Scientist: The target is an OmpR/PhoB-type domain-containing protein, with this sequence: MLEPVHISKTEFEGSDWQELLEEEGIEAILVERLEELDSLTPEEAPNIAVLDMAVLTASDMQECVERCSSLKLPTIALVPQNLVSALNIRLELDDFVSSPPNSEELVTRVKQVLWRTRSEQSDDIIRVGDLLINPSSYEVVLRGRRVNLRYKEYELLRLLATNPGRVYTRDALLSTIWGYDYFGGTRTVDVHIRRLRSKIEDAEHPYIETIWNVGYRFRDVSGA

The starting design is a 64-residue minibinder: MTLRERVQRAQERIDRAARAARERGEEYDFDSPIDEDYYILLAGDDGEDSAEYQSMLARLERRQ

Structure prediction before any mutation:
Amino acid sequence: MLEPVHISKTEFEGSDWQELLEEEGIEAILVERLEELDSLTPEEAPNIAVLDMAVLTASDMQECVERCSSLKLPTIALVPQNLVSALNIRLELDDFVSSPPNSEELVTRVKQVLWRTRSEQSDDIIRVGDLLINPSSYEVVLRGRRVNLRYKEYELLRLLATNPGRVYTRDALLSTIWGYDYFGGTRTVDVHIRRLRSKIEDAEHPYIETIWNVGYRFRDVSGA
Amino acid sequence: MTLRERVQRAQERIDRAARAARERGEEYDFDSPIDEDYYILLAGDDGEDSAEYQSMLARLERRQ
């Protein structure tokens, strides 16, 4: 009756992954108790929360995820290998990794989550599958890599990707992107689509579909 | 000849080819050629200073 509850924290105290992240200006907190989130303000919030499933109960995990969501704080769970099959798929984690984690893997997953999450937190950021489109900066990122588009290529991509599954006629694309008084015609659309495809597509990742004799549409994507 | 006129003529040539293919029961592949009309149509965005357009014009002048 005198022995305290013993929670082994040594597997994660090495924190070399936290030092690696700090060298890149990334502050990640390790959450071992729900109450650790109570002291966070939006101004003091770290970049990401690492939730230690070895010491958090299932109820605490649920509450931590919900609290982090309200703080707009992305989450990665450290999942002991014996609990991976029991992980509740309904938890809205941003990612998870088996514990004890390889430090390089965890750092990479943190960067990937932060890149993905920061892009999604802007009201005007457009996300379709592996593409992130920032209208404010005209940036396009595909699977973590910046894609350099010319202006009309960017405008075509944004319009199509904002409305996945919708068929646009060549005339509609021309009038919307070039204007109704543009001196050229619909073949201008075709050559710009060709250039855009050359920059964003490969055999395994087709995004733009030709609708024969009509125009183009952006495919409905499901994760790449 | 002005850029505008070249763009409009390129449009007309491709349209005629597409109509001819449809009349034969064929589909015209608008993505097949990278040719002078391709570069002319792109130049409509960038104006006559486009390097791709100027290179294309130089090739046309040599063929005359």
């Amino acid at each position: 009756m005198l022995e305290p509850v013993h929670i082994s924290k040594t597997e994660f105290e090495g924190s070399d992954w936290q030092e690696l992240l700090e060298e890149e200006g990334i502050e990640a907190i390790l959450v071992e108790r729900l109450e650790e989130l109570d002291s966070l303000t939006p101004e003091e919030a770290p970049n990401i929360a690492v939730l230690d499933m070895a010491v958090l109960t299932a109820s605490d995990m649920q509450e931590c995820v919900e609290r982090c969501s309200s703080l707009k704080l992305p989450t990665i769970a450290l999942v002991p290998q014996n609990l991976v099959s029991a992980l509740n798929i309904r938890l809205e984690l941003d990612d998870f990794v088996s514990s004890p984690p390889n430090s390089e893997e965890l750092v990479t997953r943190v960067k990937q989550v932060l890149w993905r999450t920061r892009s999604e937190q802007s009201d005007d950021i457009i996300r379709v599958g592996d593409l992130l489109i920032n209208p404010s900066s005209y940036e396009v990122v595909l699977r973590g890599r910046r894609v350099n588009l010319r202006y009309k290529e960017y405008e075509l991509l944004r319009l199509l990707a904002t409305n996945p599954g919708r068929v646009y006629t060549r005339d509609a694309l021309l009038s919307t992107i070039w204007g109704y008084d543009y001196f050229g015609g619909t073949r201008t659309v075709d050559v710009h689509i060709r250039r855009l495809r050359s920059k964003i597509e490969d055999a395994e990742h087709p995004y733009i579909e030709t609708i024969w004799n009509v125009g183009y549409r952006f495919r409905d994507v499901s994760g790449a | 000849m002005t850029l505008r006129e070249r763009v409009q003529r390129a449009q007309e040539r491709i349209d005629r080819a597409a109509r001819a293919a449809r009349e034969r029961g064929e589909e015209y592949d608008f993505d097949s050629p990278i040719d002078e009309d391709y570069y002319i149509l792109l130049a409509g965005d960038d104006g006559e200073d486009s390097a791709e357009y100027q290179s294309m014009l130089a090739r046309l002048e040599r063929r005359q």

What does the site look like?

Colleague: The target's helices supply K152, R170, W178, R187, D190, V191, H192, R194 and R195, and its loops add R150, Y182, F183, G185, W212 and N213. Residues numbered 150 and above are the target's, and the lower numbers are the binder's. The binder meets this arginine-rich surface mainly with its first two helices and the loop between them. All structures and binding effects here are computed, not measured. Each mutant is compared with the template, the best design so far.

Scientist: What does Q11D+D45S do?

Colleague: It is predicted to be strongly deleterious. In the template, Q11 on the first helix hydrogen-bonds to the backbone of G185, T186 and R187, while D45 on the second hydrogen-bonds to W178 and H192. Both replacements shorten the side chain, but the mutant has no reliable pose to show which matters.

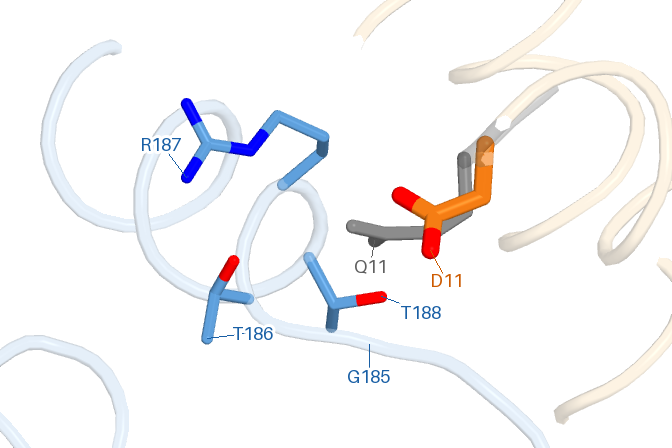
Q11D near G185, T186, R187 and T188, with the mutant laid onto the template's pose, the old side chain gray, the new one orange and target residues blue. In every panel, a dashed line is a polar contact in that particular model; a bond that most other predictions lack is treated as absent in the text.

Scientist: And R22N+D45N?

Colleague: Computed binding goes down. R22, on the first helix, only grazes N213, while D45N removes a negative charge beside K152. That could matter, but the pose is uncertain and the effects can't be separated.

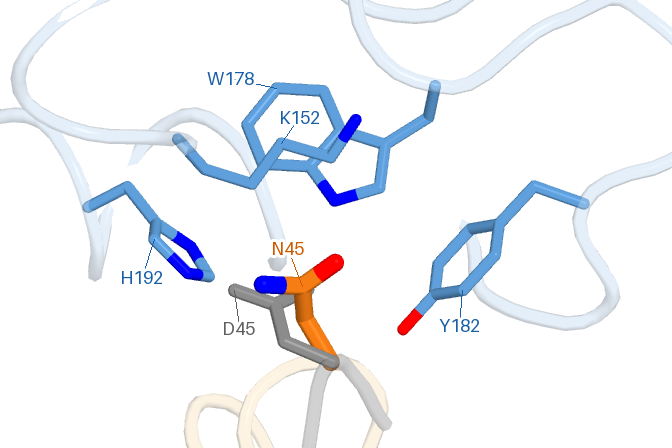
D45N with the target's K152, W178, Y182 and H192.

Scientist: How does L42H fare?

Colleague: It comes out far behind in the prediction. L42, on the second helix, rests against V191, H192 and R195. No dependable pose emerges for the mutant, but a polar ring probably suits this patch less well than leucine's nonpolar branches.

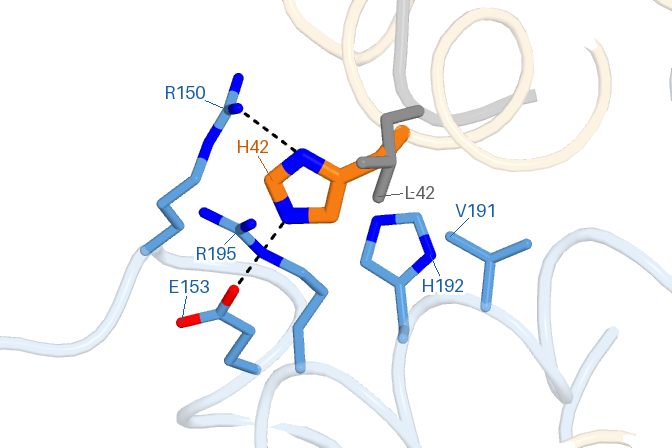
L42H among R150, E153, V191, H192 and R195.

Scientist: What about S55A?

Colleague: It is superior by the score and becomes the template. Position 55, on the third helix, makes no lasting target contact with either residue, and E52 loses its salt bridge to R150, so the contacts don't explain the gain. Alanine favors helices and may steady the fold.

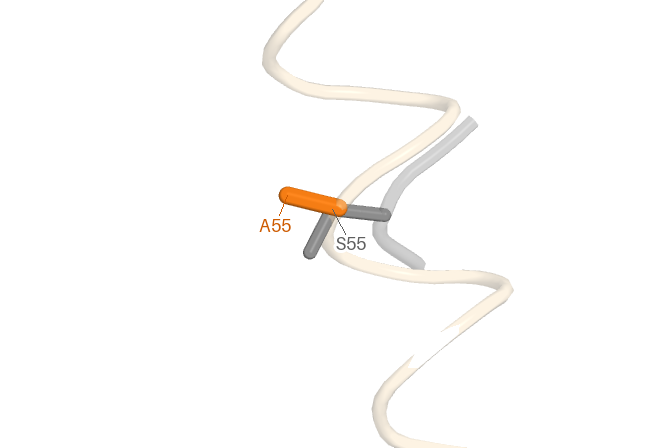
S55A, with the old binder laid onto the new pose and no target residue close enough to draw.

Scientist: What happens with Q11D+E52F?

Colleague: Predicted binding is greatly reduced. D11 keeps a hydrogen bond to the backbone of R187 but loses those to G185 and T186. On the third helix, position 52 trades a salt bridge with R195 for packing against R150, and elsewhere Q8 lets go of F183. Either replacement could be responsible.

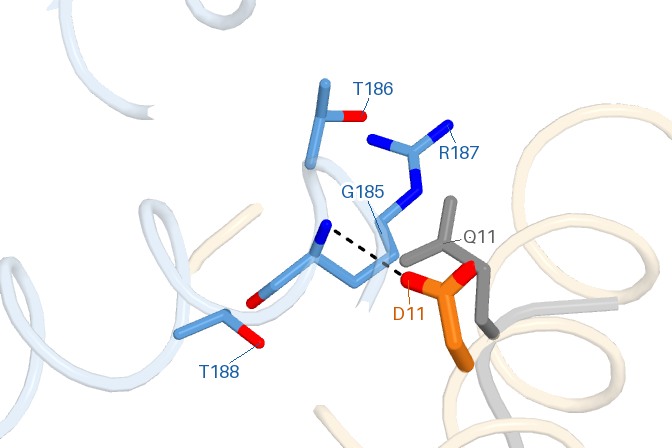
Q11D beside G185, T186, R187 and T188.

Scientist: And Q11D+D45S, now with A55 in place?

Colleague: It is far inferior by the score. D11 bonds to the backbone of G185 and R187 but not T186, and S45 bonds to H192 but not W178. Every mutant containing Q11D has fared badly, which suggests that glutamine's reach and its amide, able to both donate and accept hydrogen bonds, suit this stretch of backbone. Q11D is never seen alone, though.

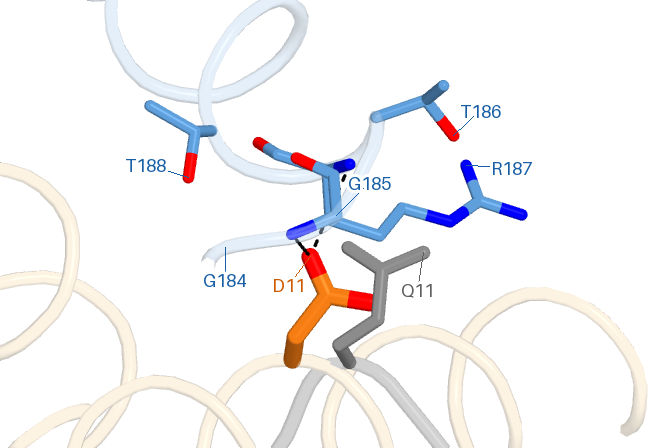
Q11D with G184, G185, T186, R187 and T188.

Scientist: What does D45S+D46E give?

Colleague: It is predicted to be neutral, so the template stays. S45 keeps the hydrogen bonds to W178 and H192, and its backbone and that of G44 now bond to Y182. Next door, E46 forms salt bridges with R150 and R195, as D46 does. Position 45 apparently can do without a charge.

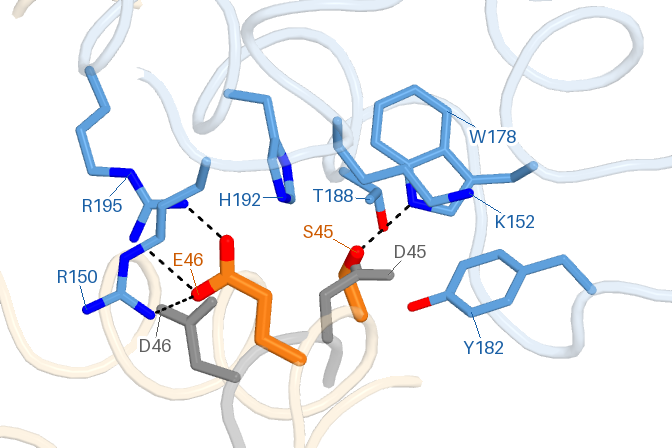
D45S+D46E with R150, K152, W178, Y182, T188, H192 and R195.

Scientist: How about D45S+E52F?

Colleague: Computed binding goes down sharply. S45 bonds to H192 and Y182 but not W178. F52 lies against R150, and positions 46 and 52 both lose their salt bridges to R195. Since D45S is tolerated alongside D46E, suspicion falls on E52F, which may disturb charge pairing around these arginines.

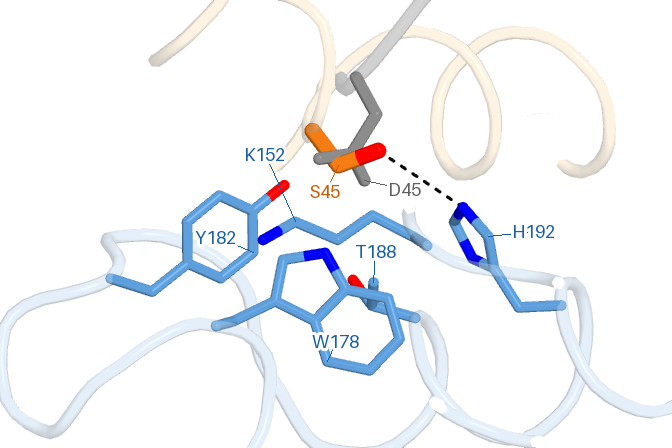
D45S with K152, W178, Y182, T188 and H192.

Scientist: And P33I+D45S?

Colleague: It comes out ahead in the prediction, and both replacements enter the template. In the loop, P33 only brushes R194, whereas I33 makes a backbone hydrogen bond to it, perhaps because the chain is freer without proline's ring. S45 holds W178 and H192, and G44 bonds to Y182. The gain, which may owe something to both replacements, comes despite the loss of salt bridges from D31 to R197 and from E52 to R195.

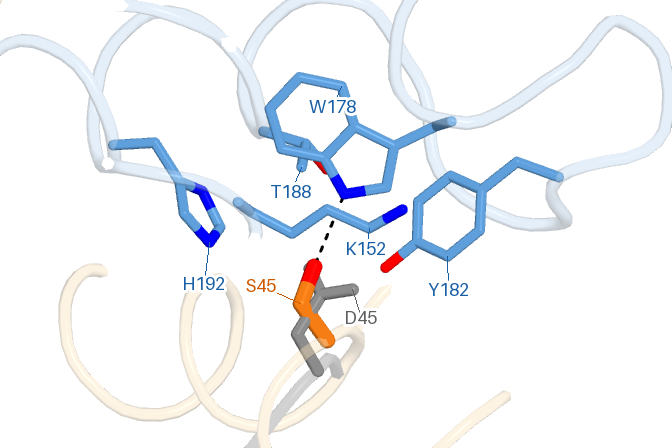
D45S beside K152, W178, Y182, T188 and H192.

Scientist: What does A18V+D46E do?

Colleague: Predicted binding is improved, and both are carried forward. On the first helix, V18 only skims R187, as alanine does, and E46 preserves the salt bridges to R150 and R195. The new contacts lie elsewhere: R22 bonds to N213, and S45 packs against W178. A small shift in how the binder sits might be responsible, but neither replacement can take the credit.

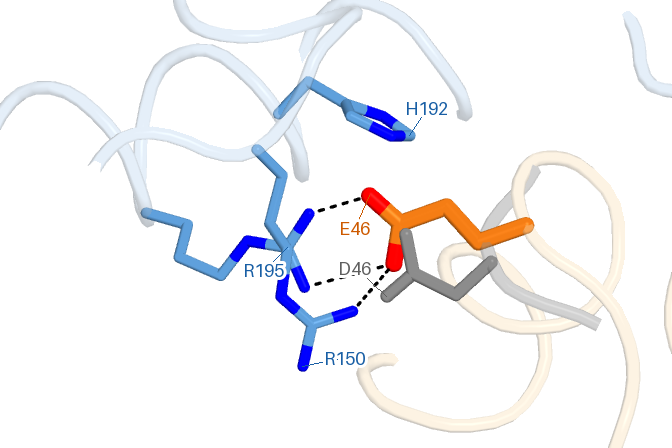
D46E with R150, H192 and R195.

Scientist: What about V18P?

Colleague: It is predicted to be highly deleterious. Contact with R187 stays marginal, but R22 leaves N213 and F30 loses its backbone bond to R194. Proline lacks the amide hydrogen a helix needs, so it probably distorts the first helix and shifts the loop that follows.

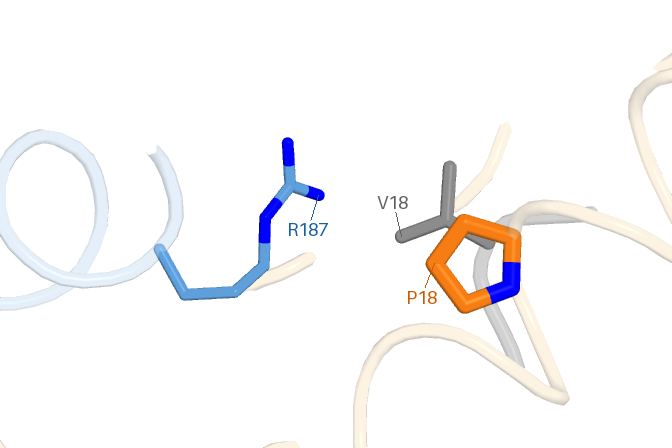
V18P near the target's R187.

Scientist: How does F30Y+S45Y compare?

Colleague: It is inferior by the score. In the loop, F30 lies against R170, R187 and D190, and Y30 adds hydrogen bonds to those arginines. Y45 packs against K152, W178 and Y182 but gives up serine's bonds to W178 and H192. A bulky ring at 45 may cost more than the new contacts repay, although the replacements aren't separated.

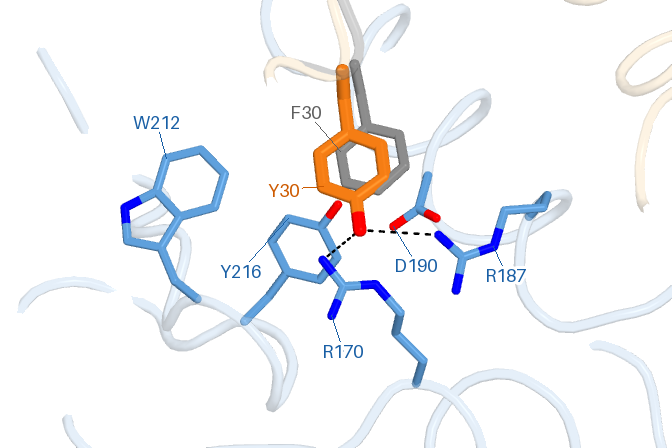
F30Y with R170, R187, D190, W212 and Y216.

Scientist: And S32D?

Colleague: Predicted binding is essentially unchanged, and the template stays. Either residue at this loop position makes only glancing contact with R194, and E26 loses its backbone bond to W212. Extra negative charge seems to bring little when it forms no salt bridge.

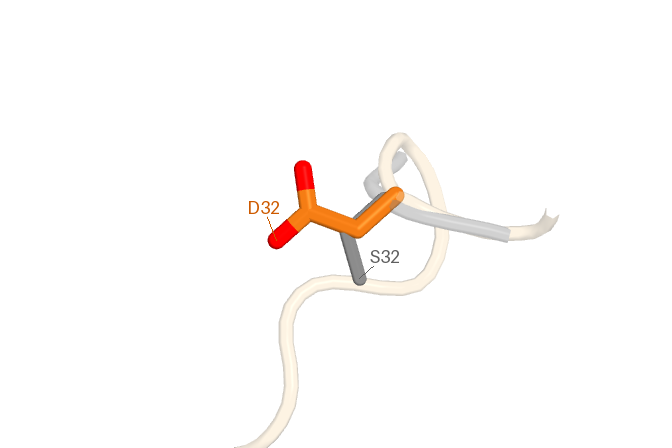
S32D, with no target residue close enough to draw.

Scientist: What comes of Y28I+E46Y?

Colleague: It comes out behind in the prediction. Y28, in the loop, has no consistent target contact, and I28 just grazes W212. Y46 packs against R150 and K152 and bonds to the backbone of K152, but cannot form glutamate's salt bridges. E52 picks up R150 and R195, apparently without making up the loss, though Y28I may also contribute.

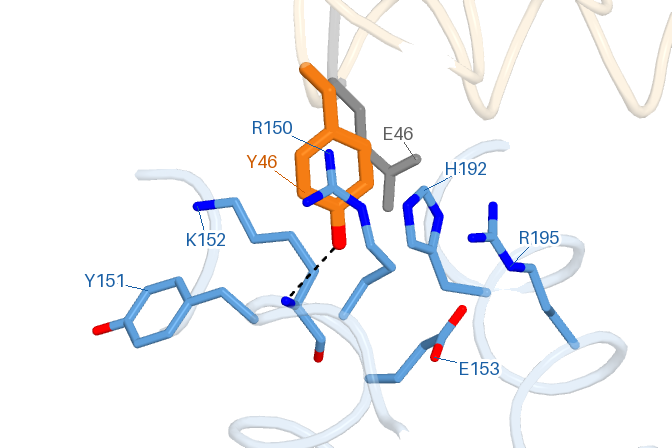
E46Y with R150, Y151, K152, E153, H192 and R195.

Scientist: What about F30M+L42N?

Colleague: Computed binding goes down steeply. M30 keeps its packing with D190 and its backbone bond to R194 but no longer lies against R170 and R187, which a flat ring probably covers better. N42 hardly reaches V191, H192 and R195. That fits the L42H result, where another polar residue replaces leucine, but here the blame may be shared.

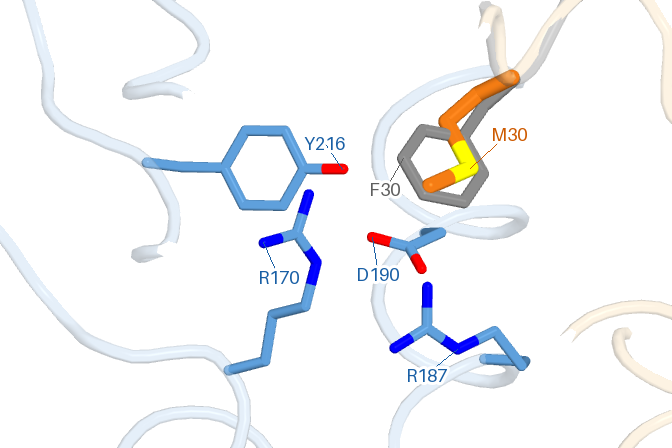
F30M with R170, R187, D190 and Y216.

Scientist: And I33Y+E46N?

Colleague: Predicted binding is much reduced. Y33 loses the backbone bond to R194, while the uncharged N46 only brushes R150 and K152 and forms no salt bridges. Along with the mutant containing E46Y, this suggests that position 46 needs an acid, though both mutants carry another replacement.

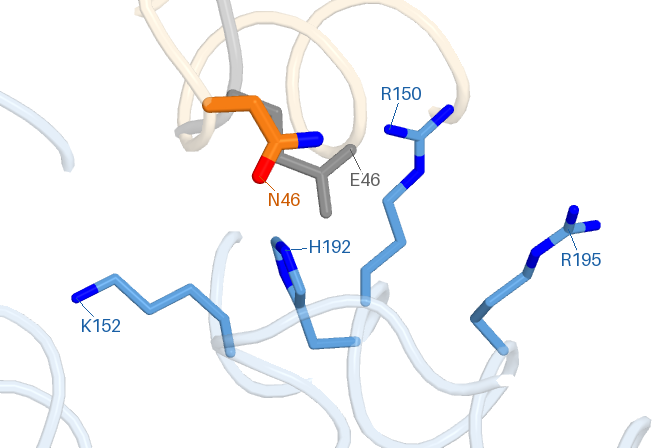
E46N with R150, K152, H192 and R195.

Scientist: What does R22S do?

Colleague: It is predicted to be neutral and isn't kept. Serine gives up arginine's hydrogen bond and packing with N213, leaving only faint contact. That interaction therefore seems to add little, and is unlikely to explain the gain from A18V+D46E.

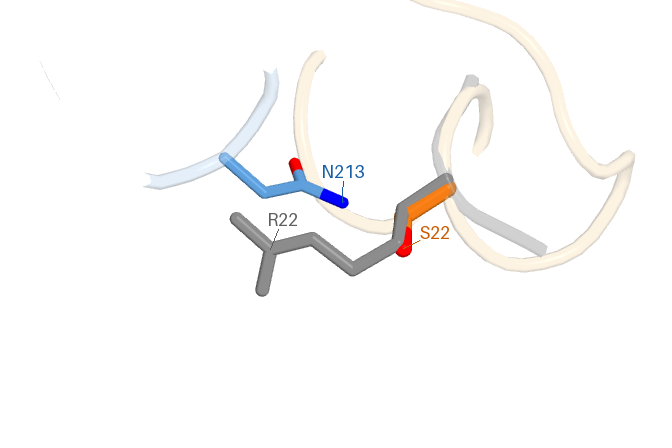
R22S beside the target's N213.

Scientist: How about R22A+E27K?

Colleague: It comes out level in the prediction, so the template stands. A22 leaves N213 altogether, and E26 loses its backbone bond to W212. In the loop, K27 rests against W212 just as glutamate does, suggesting that the contact relies on the side chain's carbon stem more than its charge.

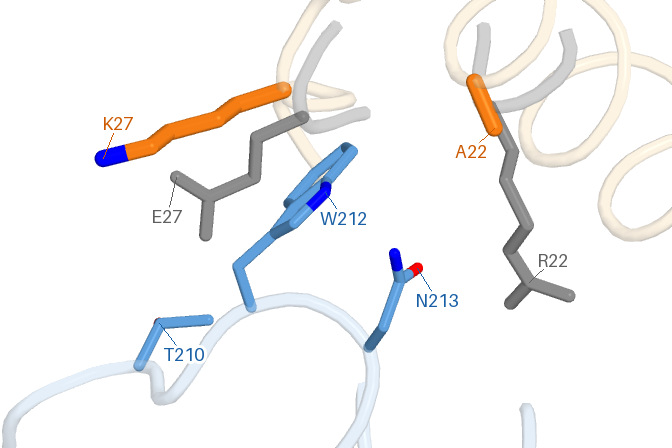
R22A+E27K with T210, W212 and N213.

Scientist: Which design is best overall?

Colleague: The one carrying A18V+P33I+D45S+D46E+S55A. It is far superior to the start by the score, and its interface is predicted with confidence. Its sequence is: MTLRERVQRAQERIDRAVRAARERGEEYDFDSIIDEDYYILLAGSEGEDSAEYQAMLARLERRQ

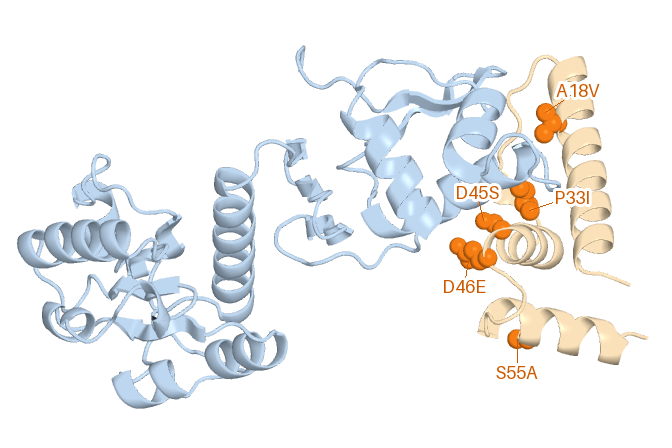
The whole final complex, with the target pale blue, the binder pale orange and side chains that differ from the start as orange spheres.

Scientist: So what does this target want from a binder?

Colleague: The predictions favor a nonpolar core with polar contacts around it. Leucine at 42, flanked by Y38 and L41, covers the V191 patch, and phenylalanine at 30 lies against R170, R187 and D190. The loop's backbone at 30, 31 and 33 holds R194, with isoleucine favored at 33. On the first helix, glutamine at 11 sits against G185 and R187, while D15 pairs with R187, and R4 and V7 rest on F183, though those last positions are never varied. Position 45 suits a small hydrogen-bonding residue such as serine for W178 and H192, and 46 suits an acid for R150 and R195. Alanine at 55 appears to help indirectly, and 22, 27 and 32 tolerate the changes tried.

The clearest things to avoid, by the predictions, are proline at 18 and a polar residue at 42. On the weaker evidence of paired replacements, they also disfavor aspartate at 11, methionine at 30, tyrosine at 33 or 45, an uncharged residue at 46 and phenylalanine at 52.